# A Two-Helix Minibinder on the Repressor AllR

The starting design is a 63-residue minibinder whose two helices lie against a loop-rich surface of AllR, an HTH-type transcriptional repressor from Pseudomonadota.

Target sequence: MSLLETIAASGGDARLVDLAERSGLHKSTVYGLLNTLASMGYITRSGTRYSLGLRLRAIAQTLVDSDQDLKAHFAPVLQFAAELSGEVCYLAVPCGTREYLYLDAADANGPQPVFSGRGRREGMLTSAIGKVLLADKPDIIRSLRRAGTLPTGVDKELRAILQQGYALDLEEAEPGLHCLALPLRQQGKIVAALGISGPAQRLGQERMQRFASELMRKKFGIIKQ

Starting binder sequence: MDPELRGILKSMENTTESFLISIRRLMRREGGASIEEYREAVRIYREWMSPILAKLEKWLAAN

Backbone model:
């Protein structure tokens, strides 16, 4: 876990000793890193305690505002998918080139918790949601290929996702779990993914394909645009 | 079954299934998950489960 994430996890107030223990780094290494972060305004030091700096507050507020707009915009399709499937559904966005974050979750009765919303570390290339988010991002794909981390056949798979309008995960990311994902677009660009996730026994491949067809047929405008 | 009871039990099931998936992922993480990651998962579960249990208790008392 990065130093910034460790400070946040400690309630935004941590001691050097605690940071060194949690990070597994030497105190001298942690001290040097904290000094650099402090000089940049990302953290604040008060005696032996460190907290998140005002520069992060400004950055975080912009992100919070954007997230709220996306959640509000896609809330109707999220709730519709939850009612249609009877499963837990998710709104997900990219986080860097290799991860995604859940912004929202719902079931047929309304909101559901996101247990790993701030730090979902599952790879973009091993899940239906991740593949949907990458499908229209050739720059990221080119970067991953150059780094030698692009699995064989992914290019063909991503092209198929763009053509058919959805992706399936049949226990690939998690044993016993199936996932259906569809792109959510604004101005022709994929900005988020809608995921339907459930036990393989309840959420079979044929059911997922039917749900995808219904979601694409229902003119929310946001799936087609 | 009473639609209100069915809804309460389904919410309980969904929240618990999501929690268990999260815990299993933490347990399988390479290099191990931090204690703070487990604490966060438990905090979220308690936060969401408390009102569900309260609704169930209220329904049981009325029936």
């Amino acid at each position: 876990m990065s130093l910034l994430e460790t400070i946040a996890a400690s309630g935004g107030d941590a001691r050097l000793v605690d940071l060194a223990e949690r990070s597994g780094l030497h105190k001298s290494t942690v001290y040097g890193l904290l000094n650099t972060l402090a000089s940049m305004g990302y953290i604040t030091r008060s005696g032996t305690r460190y907290s998140l700096g005002l520069r992060l507050r400004a950055i975080a507020q912009t992100l919070v505002d954007s997230d709220q707009d996306l959640k509000a915009h896609f809330a109707p399709v999220l709730q519709f998918a939850a009612e249609l499937s009877g499963e837990v559904c998710y709104l997900a966005v990219p986080c860097g080139t290799r991860e995604y974050l859940y912004l929202d979750a719902a079931d047929a009765n309304g909101p559901q918790p996101v247990f790993s919303g701030r730090g979902r570390r599952e790879g973009m290339l091993t899940s239906a949601i991740g593949k949907v988010l990458l499908a229209d991002k050739p720059d990221i794909i080119r970067s991953l290929r150059r780094a030698g981390t692009l699995p064989t056949g992914v290019d063909k798979e991503l092209r198929a996702i763009l053509q058919q309008g959805y992706a399936l995960d049949l226990e690939e990311a998690e044993p016993g779990l199936h996932c259906l994902a569809l792109p959510l677009r604004q101005q022709g660009k994929i900005v988020a993914a809608l995921g339907i996730s459930g036990p393989a026994q309840r959420l079979g491949q044929e059911r997922m394909q039917r749900f995808a067809s219904e979601l694409m047929r229902k003119k929310f405008g946001i799936i087609k645009q | 079954m009473d639609p209100e009871l069915r809804g309460i039990l389904k919410s309980m099931e969904n929240t618990t299934e999501s929690f268990l998936i999260s815990i299993r992922r933490l347990m399988r993480r390479e290099g191990g998950a931090s204690i703070e990651e487990y604490r966060e998962a438990v905090r979220i579960y308690r936060e969401w489960m408390s009102p569900i249990l309260a609704k169930l208790e209220k329904w049981l008392a009325a029936n």

Every structure and binding effect described here is computed, not measured.

The binder's first helix makes most of the contacts. Its early turns meet target Asp107, Asn109 and Gln112, its Glu13 and Glu17 pair with target Arg202, and its Arg24, Arg25 and Arg28 gather around target Glu174. From the second helix, Trp48 rests on the target loop spanning Pro111 to Pro113, while side chains from both helices surround target Phe115.

Each round edits a binder residue and compares the variant with the parent, the best design so far.

## Around the target's Phe115 loop

Round 1 makes the edit Glu40→Tyr in the second helix, where the glutamate has no lasting contact with the target. With the tyrosine, the modelled complex seems more loosely bound, and the starting design remains the parent. The new ring lies against target Phe115, Ser116 and Gly117. These contacts do not explain the loss, but they show that touching more of the target need not improve a design.

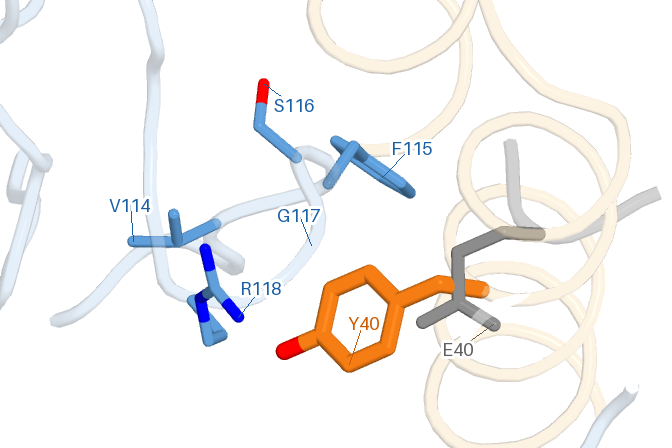
The Glu40→Tyr edit beside target Phe115, Ser116 and Gly117, with the old side chain in gray, the new one in orange and target residues in blue. Each close-up shows one of several predicted models, with close polar atoms joined by dashes; the text follows the consensus of the predictions, so the two can differ.

Round 2 tries Phe19→Val in the first helix, replacing a ring that rests against target Phe115. Were the binder to take on this edit, the predicted result would be a large loss of binding. The variant cannot be placed on the target with confidence. Valine is still hydrophobic, but it is probably too short to cover the target's ring, and its branching next to the backbone suits a helix less well.

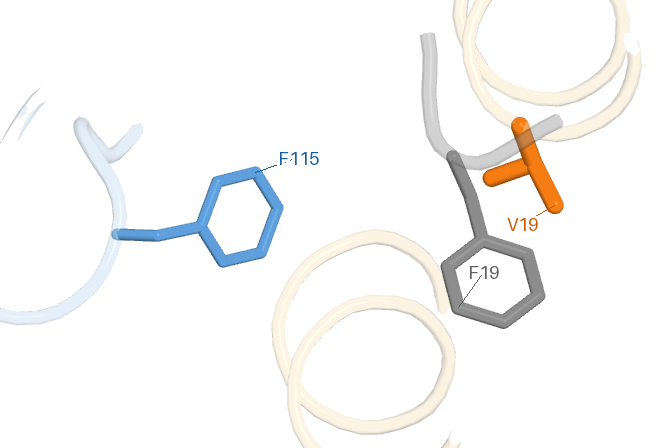
The Phe19→Val edit next to target Phe115.

## Polar contacts along the first helix

In round 3 the edit is Ser11→Asn, at a serine that hydrogen-bonds to target Asn109. In terms of predicted binding, it is a long step backward from the parent. No reliable arrangement of the complex emerges. Although both residues are polar, the amide is larger and holds its bonding groups in different places, so it may not fit where a small hydroxyl does.

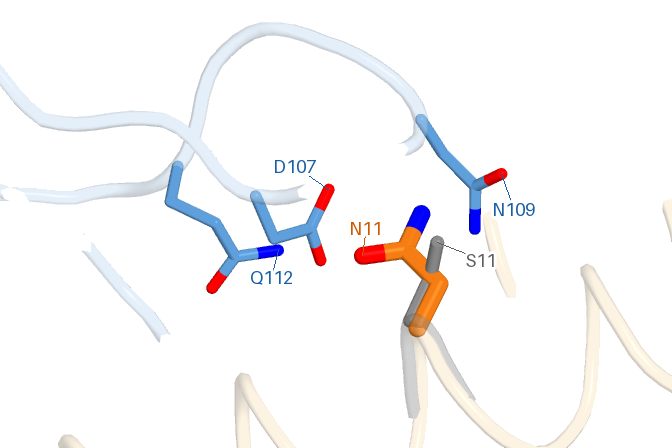
The Ser11→Asn variant laid onto the parent's pose, with target Asp107, Asn109 and Gln112.

Round 4 moves along the helix to Arg28→Asn, where the arginine forms a salt bridge with target Glu174. Should this edit be adopted, the target is expected to be held far more weakly. The binder's position becomes uncertain. Asparagine has neither the charge nor the reach of arginine, which suggests that the ion pair matters even with other binder arginines nearby.

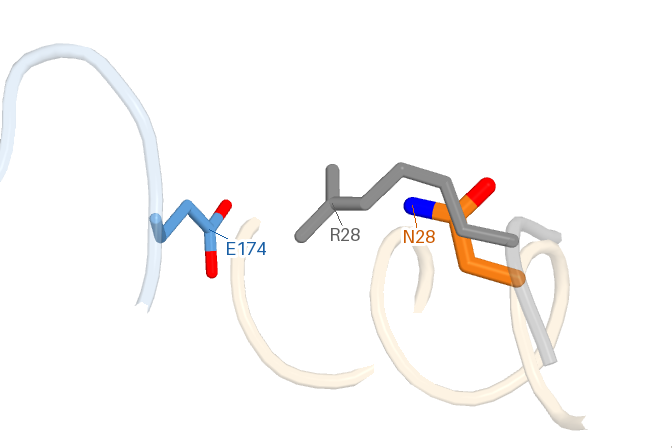
The Arg28→Asn edit and target Glu174.

## Packing and pairing across both helices

Round 5 brings Tyr45→Ile to the second helix, at a tyrosine that leans on target Phe115. For binding the target, the calculation rates the edited binder inferior to the parent. Ile45 still touches Phe115, so the difference probably lies in the quality of the packing: a compact, branched side chain offers less surface than a broad ring.

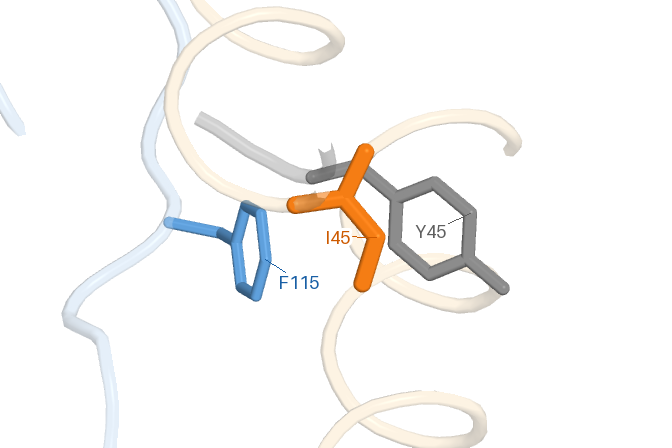
The Tyr45→Ile edit beside target Phe115.

Round 6 tests Arg28→Trp, again exchanging the arginine paired with target Glu174. Computationally, this binder binds very unfavorably compared with the parent, and it finds no well-defined seat on the target. Tryptophan is large and can donate a hydrogen bond, but it is neutral. Bulk apparently cannot stand in for a positive charge opposite the carboxylate.

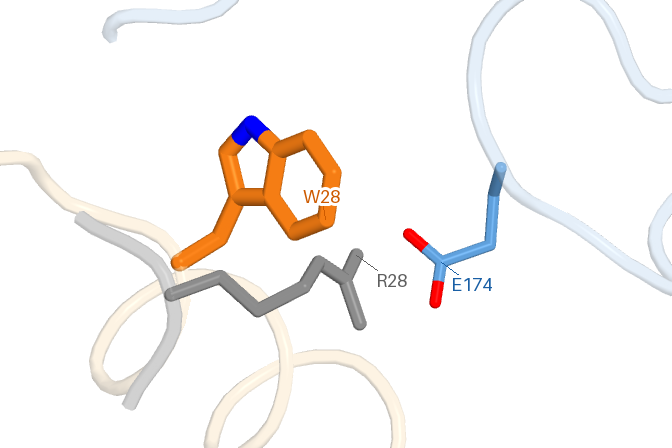
The Arg28→Trp variant superposed on the parent's pose, with target Glu174.

Round 7 concerns Asn14→Trp. This first-helix asparagine sits against target Val88 and hydrogen-bonds to target Asp107. With tryptophan in its place, the predicted complex seems much more loosely bound. Its geometry is too uncertain for new contacts to be read. A likely reading is that the indole gives up the asparagine's hydrogen bond and crowds a spot where the helix runs close to the target.

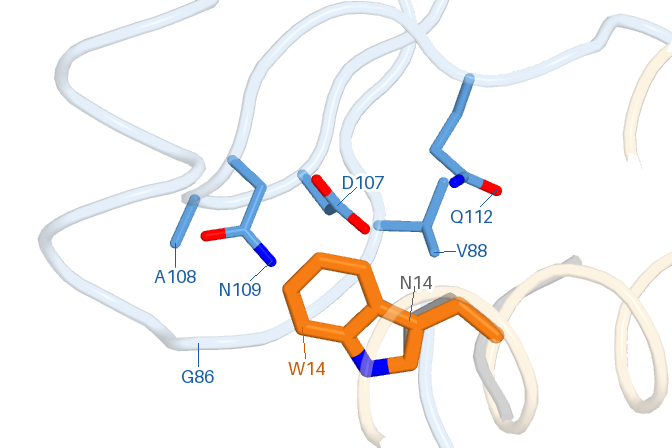
The Asn14→Trp variant laid onto the parent's pose, among target Val88, Asp107, Asn109 and Gln112.

Round 8 applies Tyr45→Thr to the second-helix ring that borders target Phe115. Were the binder to accept it, the computed result would be a severe loss of binding. The model settles on no dependable placement. Threonine is smaller and more polar than isoleucine, and presumably preserves even less of the nonpolar wall beside Phe115.

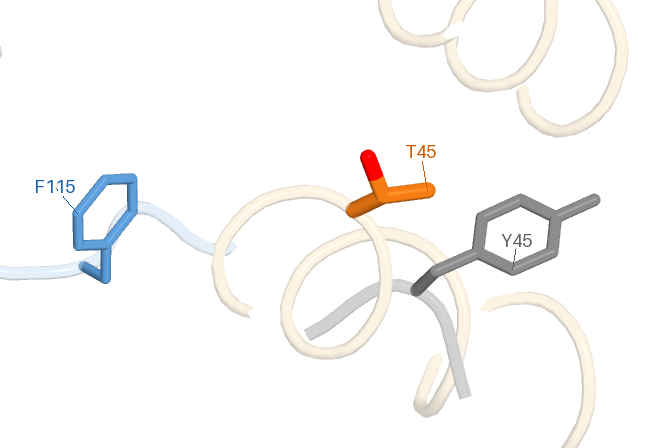
The Tyr45→Thr edit beside target Phe115.

## The rim near target Ala9 and the center near Phe115

Round 9, still working from the starting design, makes Glu36→Met at a second-helix position with no regular partner on the target. In terms of predicted binding, this is neither a gain nor a loss, and the parent is kept. The methionine reaches target Ala9 and Ser10. A contact at this edge of the interface may be too exposed to contribute much.

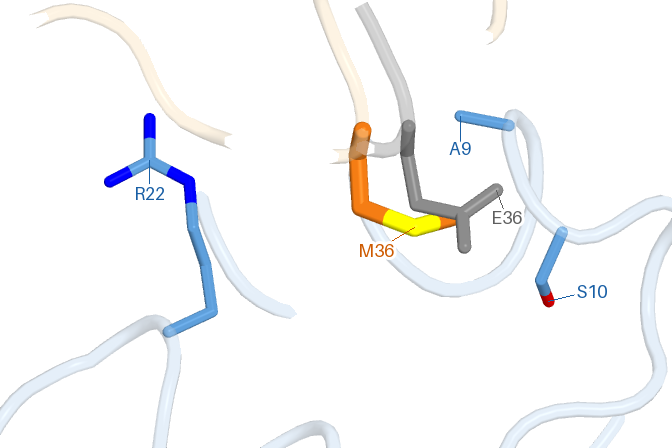
The Glu36→Met edit with target Ala9, Ser10 and Arg22.

Round 10 turns to Ser18→Gln, at a first-helix serine that touches target Phe115. Should it be adopted, the target is predicted to be held about as tightly as before, so the serine stays. Gln18 keeps the Phe115 contact, extends to target Val88 and hydrogen-bonds to target Tyr90. The cost of confining a flexible polar side chain and stripping its water may cancel what these contacts offer.

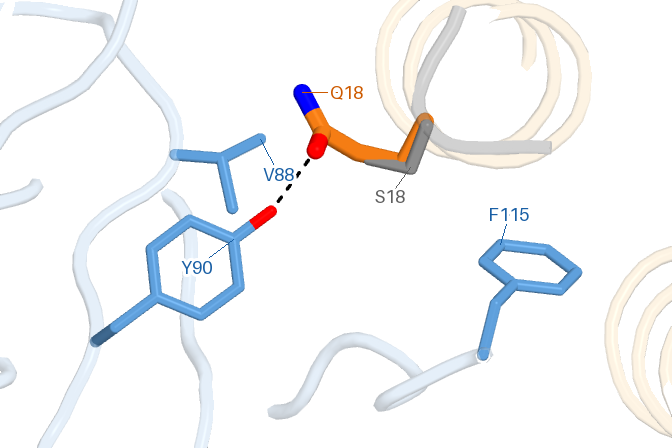
The Ser18→Gln edit among target Val88, Tyr90 and Phe115.

Round 11 tries Tyr45→Val, removing the aromatic side chain that the second helix sets against target Phe115. By prediction, this makes the binder inferior to the parent at holding the target. Where the variant sits is unclear. Valine fares broadly like isoleucine and less badly than the similarly shaped threonine, suggesting that nonpolar character helps here but does not make up for the ring.

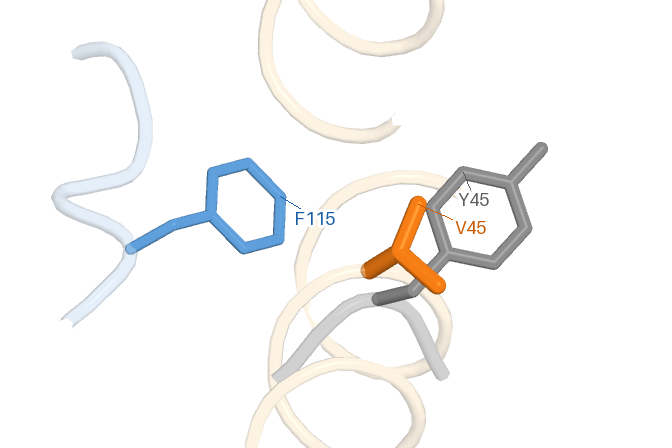
The Tyr45→Val edit beside target Phe115.

Round 12 introduces Ser18→Phe at the serine adjoining target Phe115. Computationally, the binder carrying it binds far less favorably than the parent, and no trustworthy picture of the complex results. Since glutamine is tolerated, added length alone is unlikely to be the problem. The space probably admits a flexible chain with a polar tip but not a wide, rigid ring.

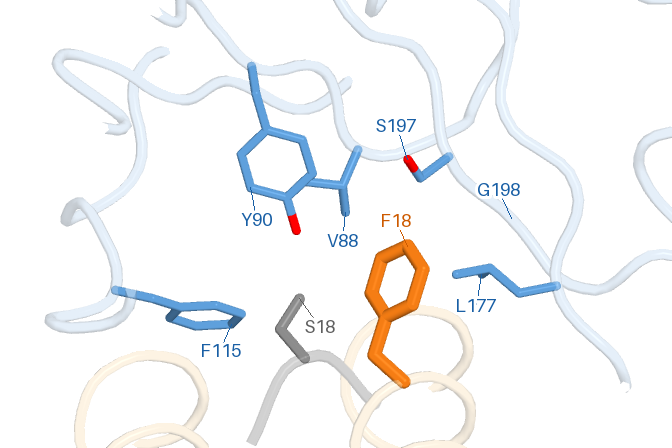
The Ser18→Phe edit with target Val88, Tyr90, Phe115 and Leu177.

## The edges at target Glu174 and Ala9

In round 13, Arg28→Phe replaces the arginine that bridges to target Glu174. With this edit, the modelled complex seems far more loosely bound. The binder's orientation is left unresolved. Asparagine, tryptophan and phenylalanine differ widely in size and polarity, so the missing positive charge is the simplest explanation for their shared result.

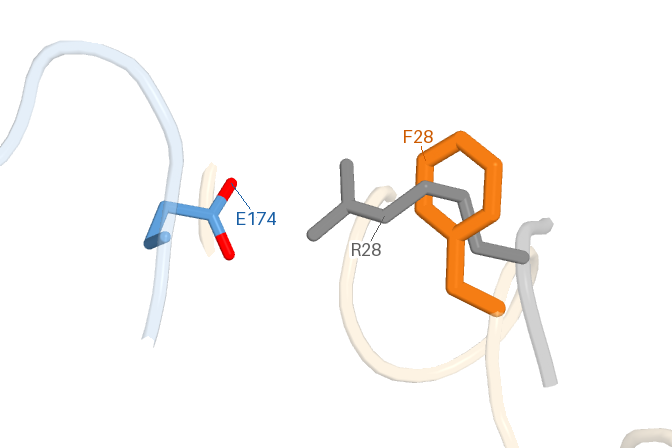
The Arg28→Phe variant overlaid on the parent's pose, with target Glu174.

Round 14 makes Glu36→Ile, at the glutamate that forms no persistent target contact. Were the binder to take it on, the expected result would be essentially no change in binding, and the edit is not carried forward. Ile36 touches target Ala9. As with methionine, a small hydrophobic contact on this rim appears to count for little.

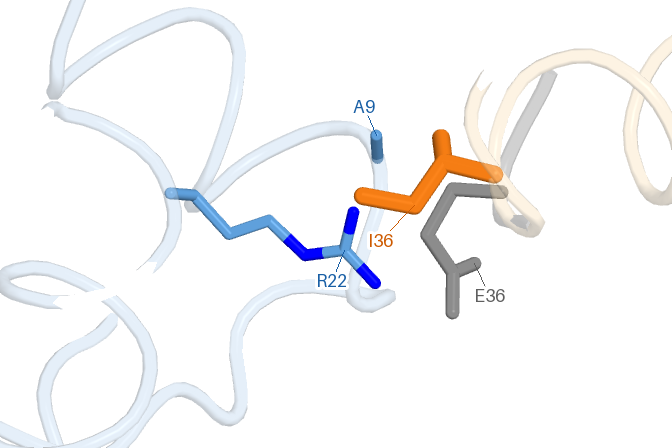
The Glu36→Ile edit with target Ala9 and Arg22.

## Along the target loop from Pro111 to Ser116

Round 15 tests Ser22→His, at a first-helix serine lying against target Phe115. In terms of predicted binding, it is an improvement over the parent, and the variant becomes the new parent. His22 still contacts Phe115 and also hydrogen-bonds to that residue's backbone, while binder Arg25 now presses against target Glu174. Histidine probably suits the site because it combines a flat packing surface with a ring nitrogen able to engage the loop's exposed main chain.

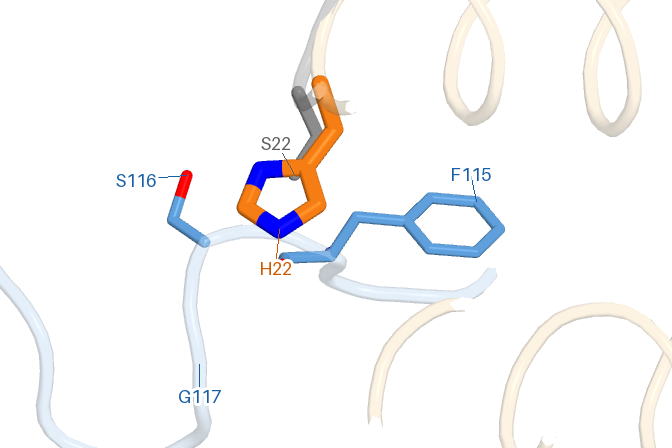
The Ser22→His edit beside target Phe115, Ser116 and Gly117.

Round 16 adds Pro51→Met to the His22 parent. The proline lies in the second helix and has no sustained contact with the target. Should the edit be adopted, the target is expected to be held more tightly, and so it is carried forward. Met51 has no steady target partner either, although binder Ser11 gains a backbone hydrogen bond to target Gln112. The benefit is probably indirect. Proline lacks the backbone NH needed for helical hydrogen bonding, and replacing it may steady the segment bearing binder Trp48.

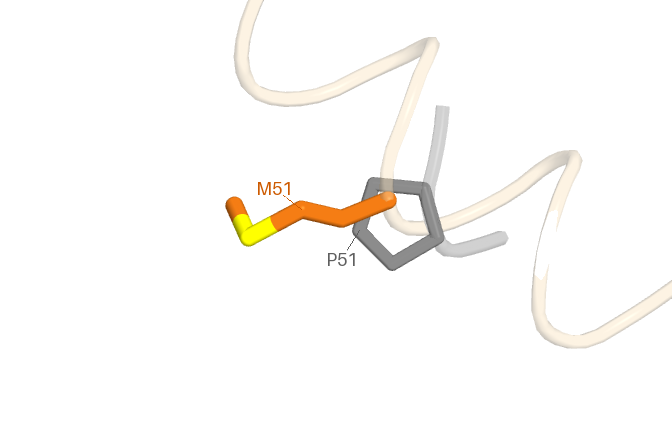
The Pro51→Met edit, with no target residue near enough to be drawn.

Round 17 makes Ile52→Tyr in the parent carrying His22 and Met51. The isoleucine, a helical turn beyond binder Trp48, does not consistently touch the target. For binding AllR, the edit is predicted to make the binder superior to the parent, and it is kept. Tyr52 hydrogen-bonds to target Gln112. The long ring likely carries its hydroxyl across to a polar partner that isoleucine could neither reach nor bond with.

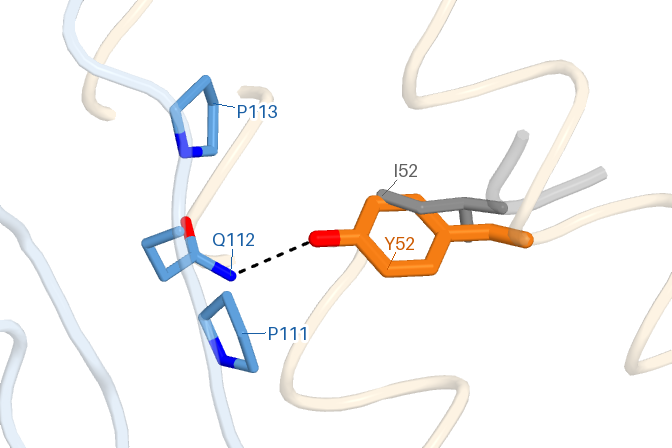
The Ile52→Tyr edit next to target Pro111, Gln112 and Pro113.

## The interface as a whole

The best design of the series carries Ser22→His + Pro51→Met + Ile52→Tyr. It is predicted to bind far better than the starting design, and its interface is modelled with confidence.

Final binder sequence: MDPELRGILKSMENTTESFLIHIRRLMRREGGASIEEYREAVRIYREWMSMYLAKLEKWLAAN

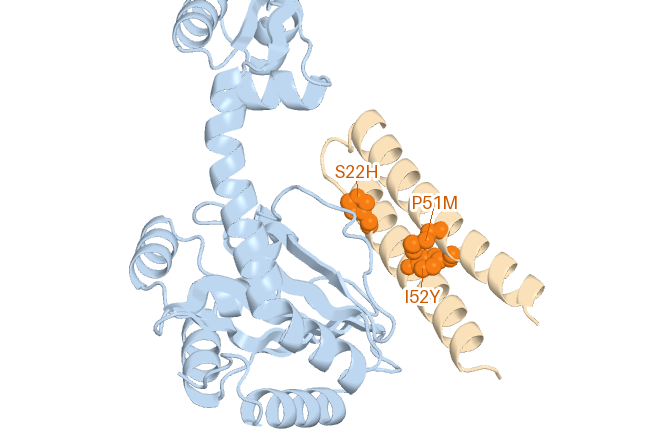
The whole final complex, with the target in pale blue, the binder in pale orange and the edited side chains His22, Met51 and Tyr52 as orange spheres.

The predictions favor a binder that encloses target Phe115 using positions 18, 19, 22, 44 and 45. Aromatic rings are preferred at binder positions 19 and 45 over the smaller, branched residues tried there. Position 18 accepts serine or glutamine, either of which can hydrogen-bond to target Tyr90, and position 22 benefits from a histidine that both packs and bonds to the loop's backbone. Along the same target loop, the favored design lays Trp48 over Pro111 to Pro113 and offers Tyr52 to Gln112, with a helix-friendly residue in place of proline at binder position 51.

Around this center, the predictions favor closely matched polar groups. Binder Ser11 and Asn14, both hydrogen-bonded to target Asp107 in the final model, are best left compact and polar, and binder Arg28 is best left to pair with target Glu174. The edits to avoid are a neutral residue at 28, a bulky ring at 14 or 18, even the modest enlargement to asparagine at 11, and tyrosine at 40. Hydrophobic contact from binder position 36 is tolerated but brings no predicted gain.